Designing a minibinder against a Bradyrhizobium GFA family protein

A phenylalanine sits in a loop of the target, between an arginine and a proline, with a methionine-bearing loop and several strand residues nearby. The target is a GFA family protein from an unclassified Bradyrhizobium, possibly just one domain, and the binder is a helical protein of 89 residues. Every structure and every effect on binding here is a model's prediction, not a measurement.

Target sequence: MNDGGKSEELHEGGCLCGAVRFRTVGAPIKVTVCHCPLCQRTSGSAFTVELIFLRKAVGFEGAPSSTYTYRSPDHGRLLHYNFCPTCGTRLGVTLERFPTLQIIYAGVYDDPSWVKPDSHIFTRSAAAWTLLPEDVDCFSANMMDEQGNPQKPLARKVW

Starting binder: MKLNEEELKEKMEEMRRKFDDLYMEVRMFGPYFKNPKEKIIEMIELLLEDFSEEDKEVFKIVVEEVDKEDGGNDPLKKELIKLIKEVLN

Modelled complex:
Amino acid sequence: MNDGGKSEELHEGGCLCGAVRFRTVGAPIKVTVCHCPLCQRTSGSAFTVELIFLRKAVGFEGAPSSTYTYRSPDHGRLLHYNFCPTCGTRLGVTLERFPTLQIIYAGVYDDPSWVKPDSHIFTRSAAAWTLLPEDVDCFSANMMDEQGNPQKPLARKVW
Amino acid sequence: MKLNEEELKEKMEEMRRKFDDLYMEVRMFGPYFKNPKEKIIEMIELLLEDFSEEDKEVFKIVVEEVDKEDGGNDPLKKELIKLIKEVLN
């Protein structure tokens, strides 16, 4: 832990059965709601709520998680889904494309009430019954294009 | 461990991909860091944790090649290269 003169918040979580535990230090870089078809399929839900951390900010404890590796057809790069091998709870994902990051899913924190999404992505795939917020940026696809250039969020409607 | 010509080419392509991925991470997430320089150094250190000494040697070569390619037109890439060299030395 870096003792740089600021207190850092600590949040804990784990899988349903308690075998795999984790903790996170400090605020996430981003909290993104992803509506893409892959996130829908892998969660069995309309979207995932993803807290993005540098891997050093995430400490896993207890039994080791298992990994399911999937190759994205969009760009051929690997995603490594972390899950509890005992109870199946999905904890997060790491990405070959972003090698220093760890994503943690909001729902596996012991108390997720502090989690505040700051963006929605791949809203073009959002379920028709999902209400998108008006107070954060929503993107039809990703926040950045393939070259890392910012994409424009959807216009905020005042209808 | 010594690399023949084909193995060196493959390793250089691998290391170039790792540089490009790191650059993209910094470009996409850097604006959200409170202390960007410190966090970028942390990202470099995380990347290097899994590198063998051979990986580091080849990575240094790749970083020098990228540095020459840039021509100075990408300030973010230039700063990243500077920081990588500092961490590797």

The phenylalanine is the target's F98. All mutations are in the binder, and each candidate is built from and compared with the template, the best design so far.

1. What happens with D20E, which lengthens an acidic side chain in helix 1 that has no steady contact with the target? Result: The modelled interaction is essentially unchanged, and the template stays. E20 finds no partner either. The binder's L47 loses touch with the target's P99, at no apparent cost.

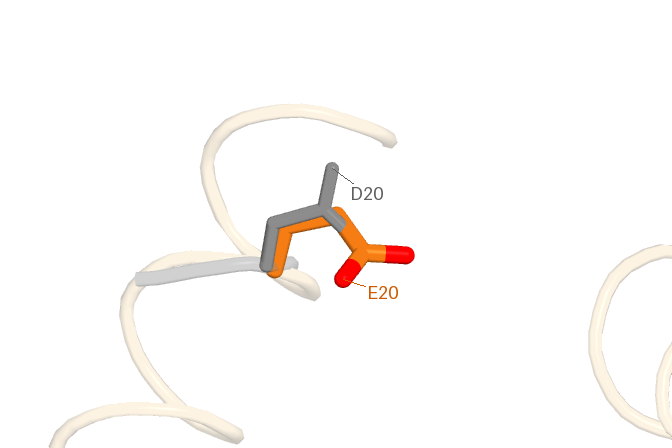
D20E, with no target residue near enough to draw; close-ups show old side chains in gray, new ones in orange and target residues in blue. Dashes in these pictures mark polar contacts in a single prediction; the text follows the consensus of the predictions, so the two can differ.

2. How do E25S, E38L and L46V fare together? In helix 1, E25 lies against the target's F98, P99 and T100, hydrogen bonding to T100 and its backbone. In helix 2, E38 has no steady partner, while L46 meets the target's K56 and T100. Result: By the model, this candidate is less likely to bind, so it is dropped. S25 only grazes the target's R97 and F98, L38 stays clear, and V46 keeps the leucine's partners. The lost hydrogen bonds are a plausible cause, though the mutations are not separated here.

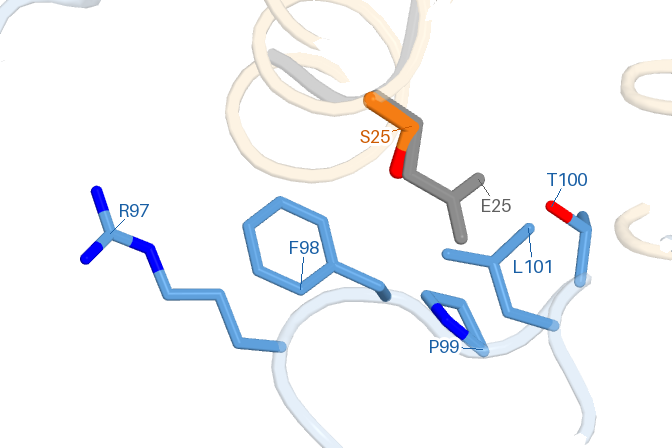
E25S beside the target loop from R97 to L101.

3. What does E13K do, reversing a charge in helix 1 at a position without lasting target contact? Result: Predicted binding holds level, and the template is kept. K13 also stays out of the interface, which probably explains the indifference.

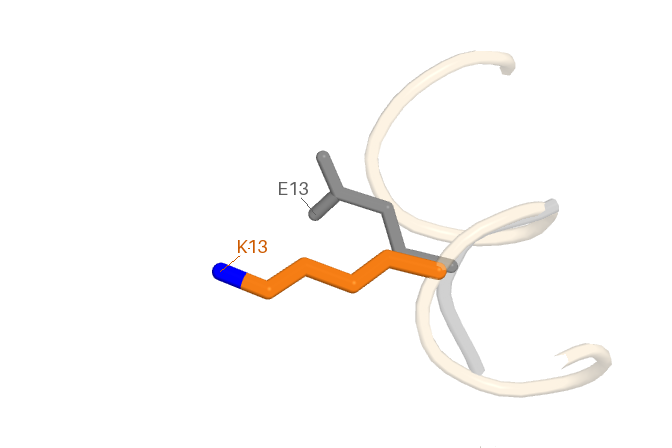
E13K, with no target residue close enough to show.

4. And what of E86K, the same reversal in helix 4, again at a residue off the interface? Result: The model finds this candidate about as likely to bind as the template, which remains. K86 gains no steady partner.

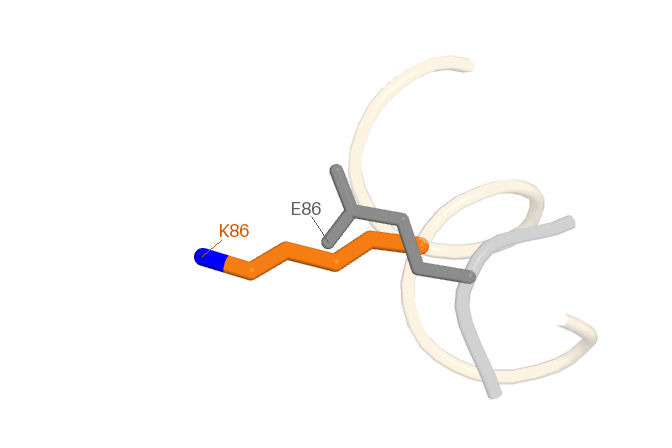
E86K, with no target residue within drawing range.

5. What follows from M24Y, which puts an aromatic ring where a helix 1 methionine rests against the target's Q147 and G148? Result: The modelled interaction gets stronger, and this candidate becomes the template. Y24 contacts the target's R97, F98, M144, E146 and G148, and hydrogen bonds to the backbone of D145. The broad ring with its polar tip seems to suit the space between the two loops. Nearby, the binder's D21 gains a salt bridge to the target's R97, although the binder's R27 gives up some hydrogen bonds.

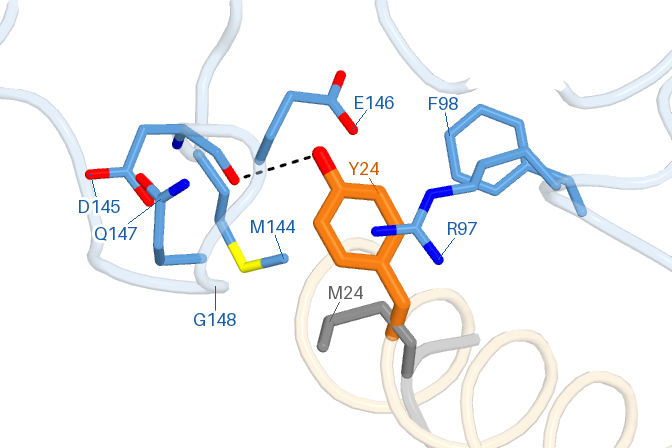
M24Y among the target's R97, F98 and M144 to G148.

6. Where do D21E, E42D and L46A lead? D21, in helix 1, forms salt bridges with the target's R77 and R97. In helix 2, E42 pairs with the target's K56, and L46 contacts its L54, R55, K56 and T100. Result: The candidate is far less likely to bind, by the model, and is set aside. E21 loses the salt bridges and approaches the target's like-charged E96. D42 keeps its bridge, while A46 retains a backbone hydrogen bond to the target's R55 but nestles only against T100. Repulsion and thinner packing may both contribute.

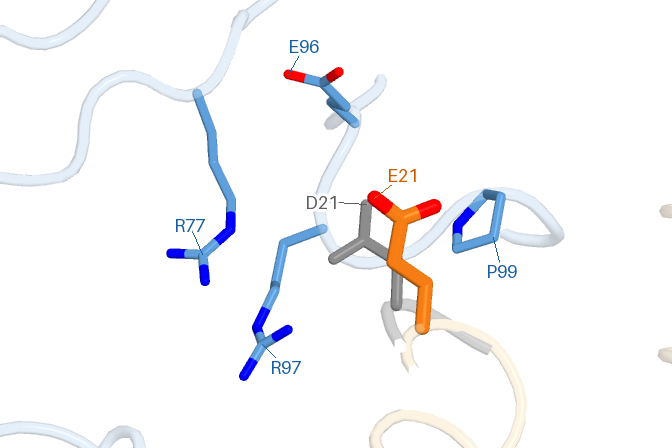
D21E with the target's R77, E96, R97 and P99.

7. What about R17H, E25P and F33K? R17, in helix 1, brushes the target's R77, and E25 hydrogen bonds to its T100. F33, in the loop after that helix, leans on the target's I29. Result: The modelled interaction gets much weaker, and the template stands. The model cannot place this binder with confidence, so no new contacts can be described. Proline may distort helix 1, and lysine is a poor match for isoleucine, but no single mutation can be blamed.

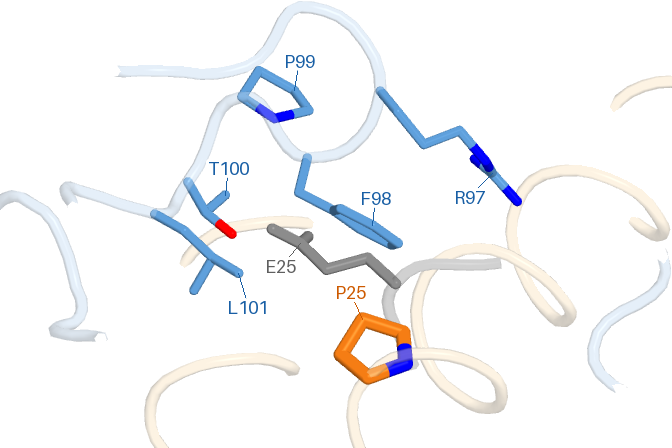
E25P and the target's residues R97 to L101.

8. What does E25S do alone, where the glutamate spans the target's F98 to L101 and hydrogen bonds to T100? Result: Binding becomes less likely, by the model, and the mutation is discarded. S25 touches only the target's F98, apparently too short to reach T100. This supports the suspicion that it contributes to the loss in candidate 2.

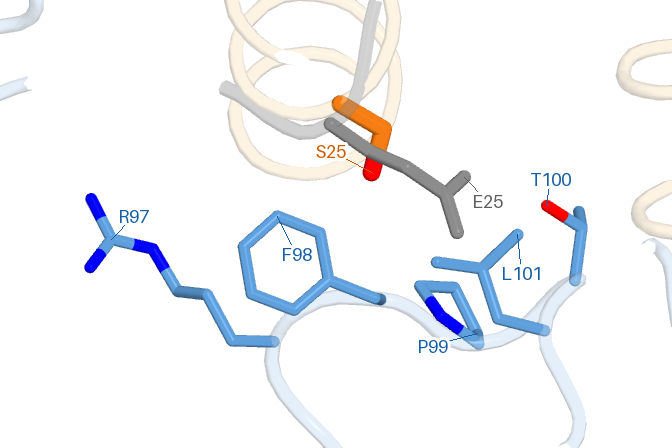
E25S next to the target's R97, F98, P99, T100 and L101.

9. How does the interface respond to L22F, at a helix 1 leucine that only skims the target's P99 and T100? Result: This candidate is more likely to bind, by the model, and takes over as the template, carrying Y24 with it. F22 settles against both target residues. The larger side chain probably closes a gap, and aromatic rings often pack well against proline.

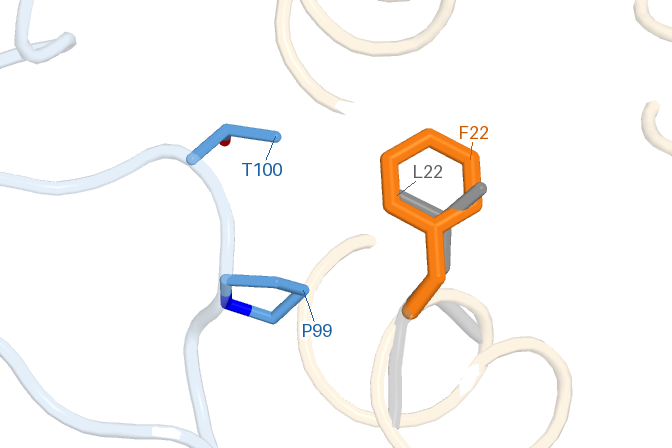
L22F with the target's P99 and T100.

10. What comes of E25D, which keeps the charge but removes one carbon from the side chain lying along the target's F98 to L101? Result: The modelled interaction weakens, so E25 stays. D25 still hydrogen bonds to the target's T100 and touches F98 and P99, but no longer packs against T100 or L101. The binder's L46 also loses packing with the target's R55 and K56. Length appears to matter as well as the acidic group.

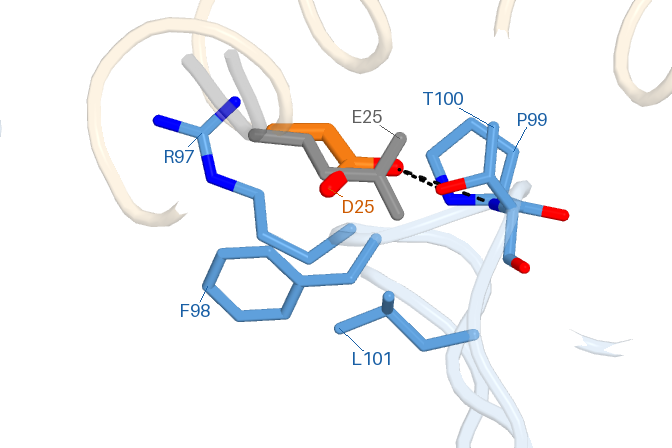
E25D alongside the target's R97 to L101.

11. What is the effect of Y24D, placing an acid where the ring contacts the target's R97, F98, M144 and E146 and bonds to the D145 backbone? Result: By the model, binding is less likely, and the template keeps its tyrosine. D24 makes a salt bridge with the target's R97 and nothing more. That pairing seems too little to replace the ring's packing and hydrogen bond.

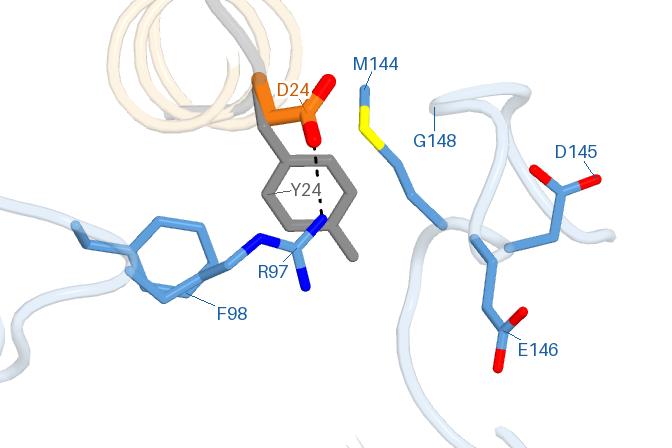
Y24D with the target's R97, F98, M144, D145, E146 and G148.

12. How does R27K compare, in helix 1, where the arginine rests on the target's M144 and hydrogen bonds to the backbone of Q147? Result: Predicted binding barely moves, and R27 is retained. K27 also meets the target's M144 and bonds to the backbone of G148 instead. Either long, basic side chain appears able to do this job.

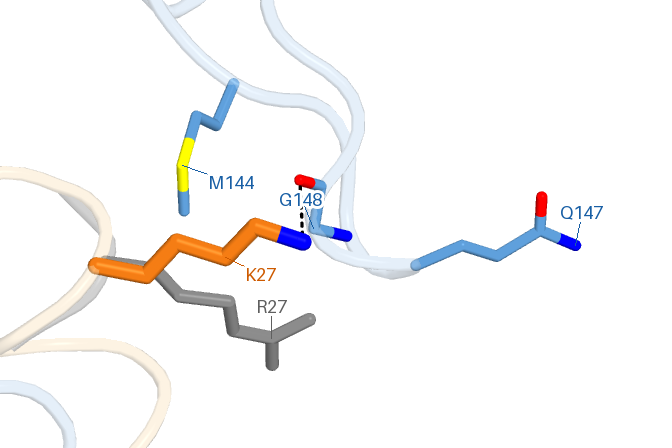
R27K near the target's M144, Q147 and G148.

13. What do R17Y, Y32D and E49P produce? In helix 1, R17 has only glancing contact with the target's R77, and Y32 lies against its K30. In helix 2, E49 just reaches the target's R55. Result: The modelled interaction is far weaker, and none is carried forward. Y17 packs against the target's R77, D32 forms a salt bridge with its K30, and P49 has no steady partner. Those gains do not explain the decline. A helix strained by proline or the missing ring at position 32 might.

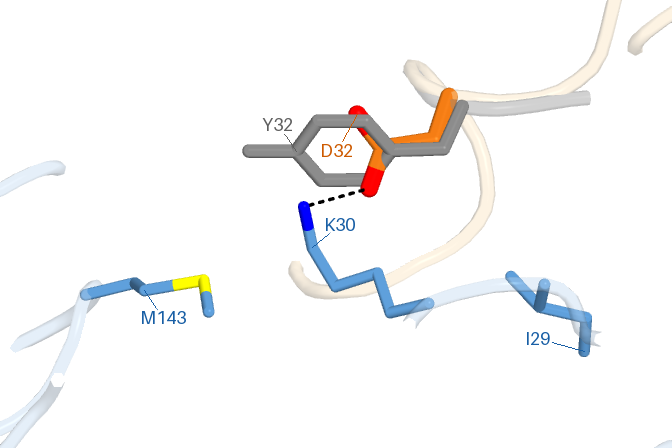
Y32D with the target's I29, K30 and M143.

14. How do D21M, Y24D and Y32Q behave as a set? D21 has salt bridges to the target's R77 and R97, Y24 sits between the two target loops, and Y32 meets the target's K30. Result: The model makes this candidate less likely to bind, leaving the template in place. M21 keeps its packing without the salt bridges, D24 pairs only with the target's R97, and Q32 touches its I29 and K30. Y24D is already unfavorable alone, so the effects of the other two remain unclear.

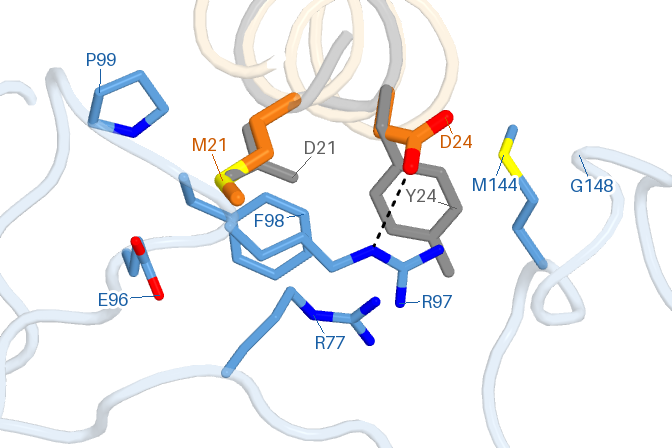
Y24D and D21M with target residues including R77, E96, R97, F98 and M144.

15. What happens with D21N, G30Y and K39T? D21 pairs with the target's R77 and R97, G30 in helix 1 has no steady target contact, and K39 in helix 2 grazes the target's L54. Result: The modelled interaction strengthens, and all three enter the template. N21 hydrogen bonds to the target's R97 and the backbone of E96, Y30 stays off the interface, and T39 still only grazes the target's L54. The binder's E49 gains a salt bridge to the target's R55. A neutral amide may suit the mixed charges near position 21, or replacing glycine may steady helix 1, but the credit cannot be divided.

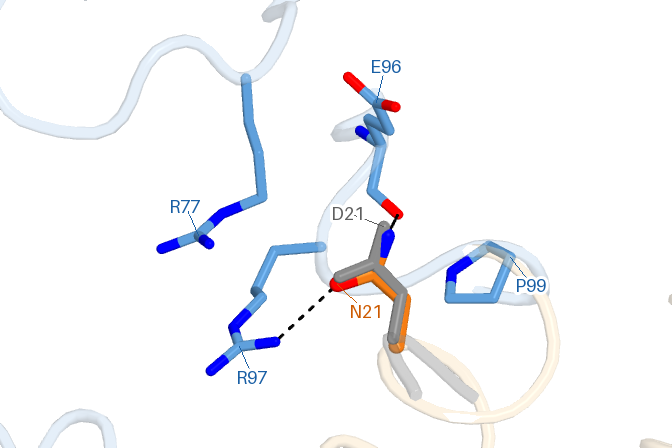
D21N among the target's R77, E96, R97 and P99.

Candidate 15 is the best design overall, carrying D21N, L22F, M24Y, G30Y and K39T. By the model, it is far more likely to bind than the starting design, and its interface is predicted with confidence.

Final binder: MKLNEEELKEKMEEMRRKFDNFYYEVRMFYPYFKNPKETIIEMIELLLEDFSEEDKEVFKIVVEEVDKEDGGNDPLKKELIKLIKEVLN

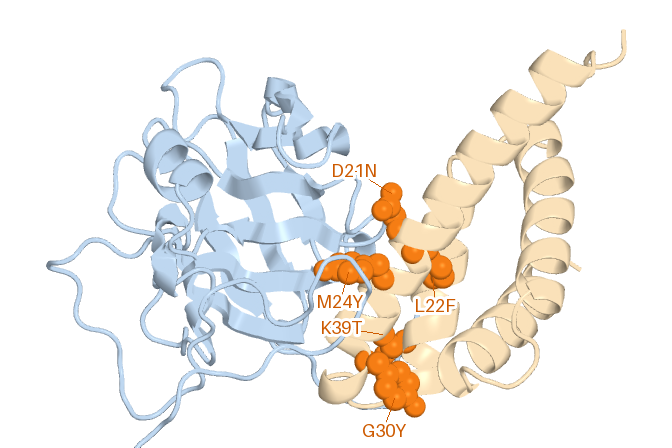
The whole final complex, with the target in pale blue, the binder in pale orange and side chains that differ from the start as orange spheres.

What, then, does this target want? The predictions favor a helix laid along its E96 to L101 loop. The best-supported choices are phenylalanine at binder position 22, against the target's P99 and T100; tyrosine at 24, reaching from the target's F98 to M144 and the D145 backbone; and glutamate at 25, long enough to both pack against and hydrogen bond to the target's T100. Position 27 accepts arginine or lysine. Asparagine fits at 21, so salt bridges there appear dispensable.

Less directly supported are the binder's M28 and F29, which give the target's F98 nonpolar cover, and Y32 and F33, which meet its K30 and I29. On the other flank, the binder's M43, L46 and L47 supply packing, while E49 and D50 pair with the target's R55.

The predictions argue against shortening position 25 or trading the ring at 24 for a salt bridge. More tentatively, they discourage helical prolines, glutamate at 21 and alanine at 46, all seen only in combinations. The changes tried at positions 13, 20 and 86, off the interface, bring no predicted gain.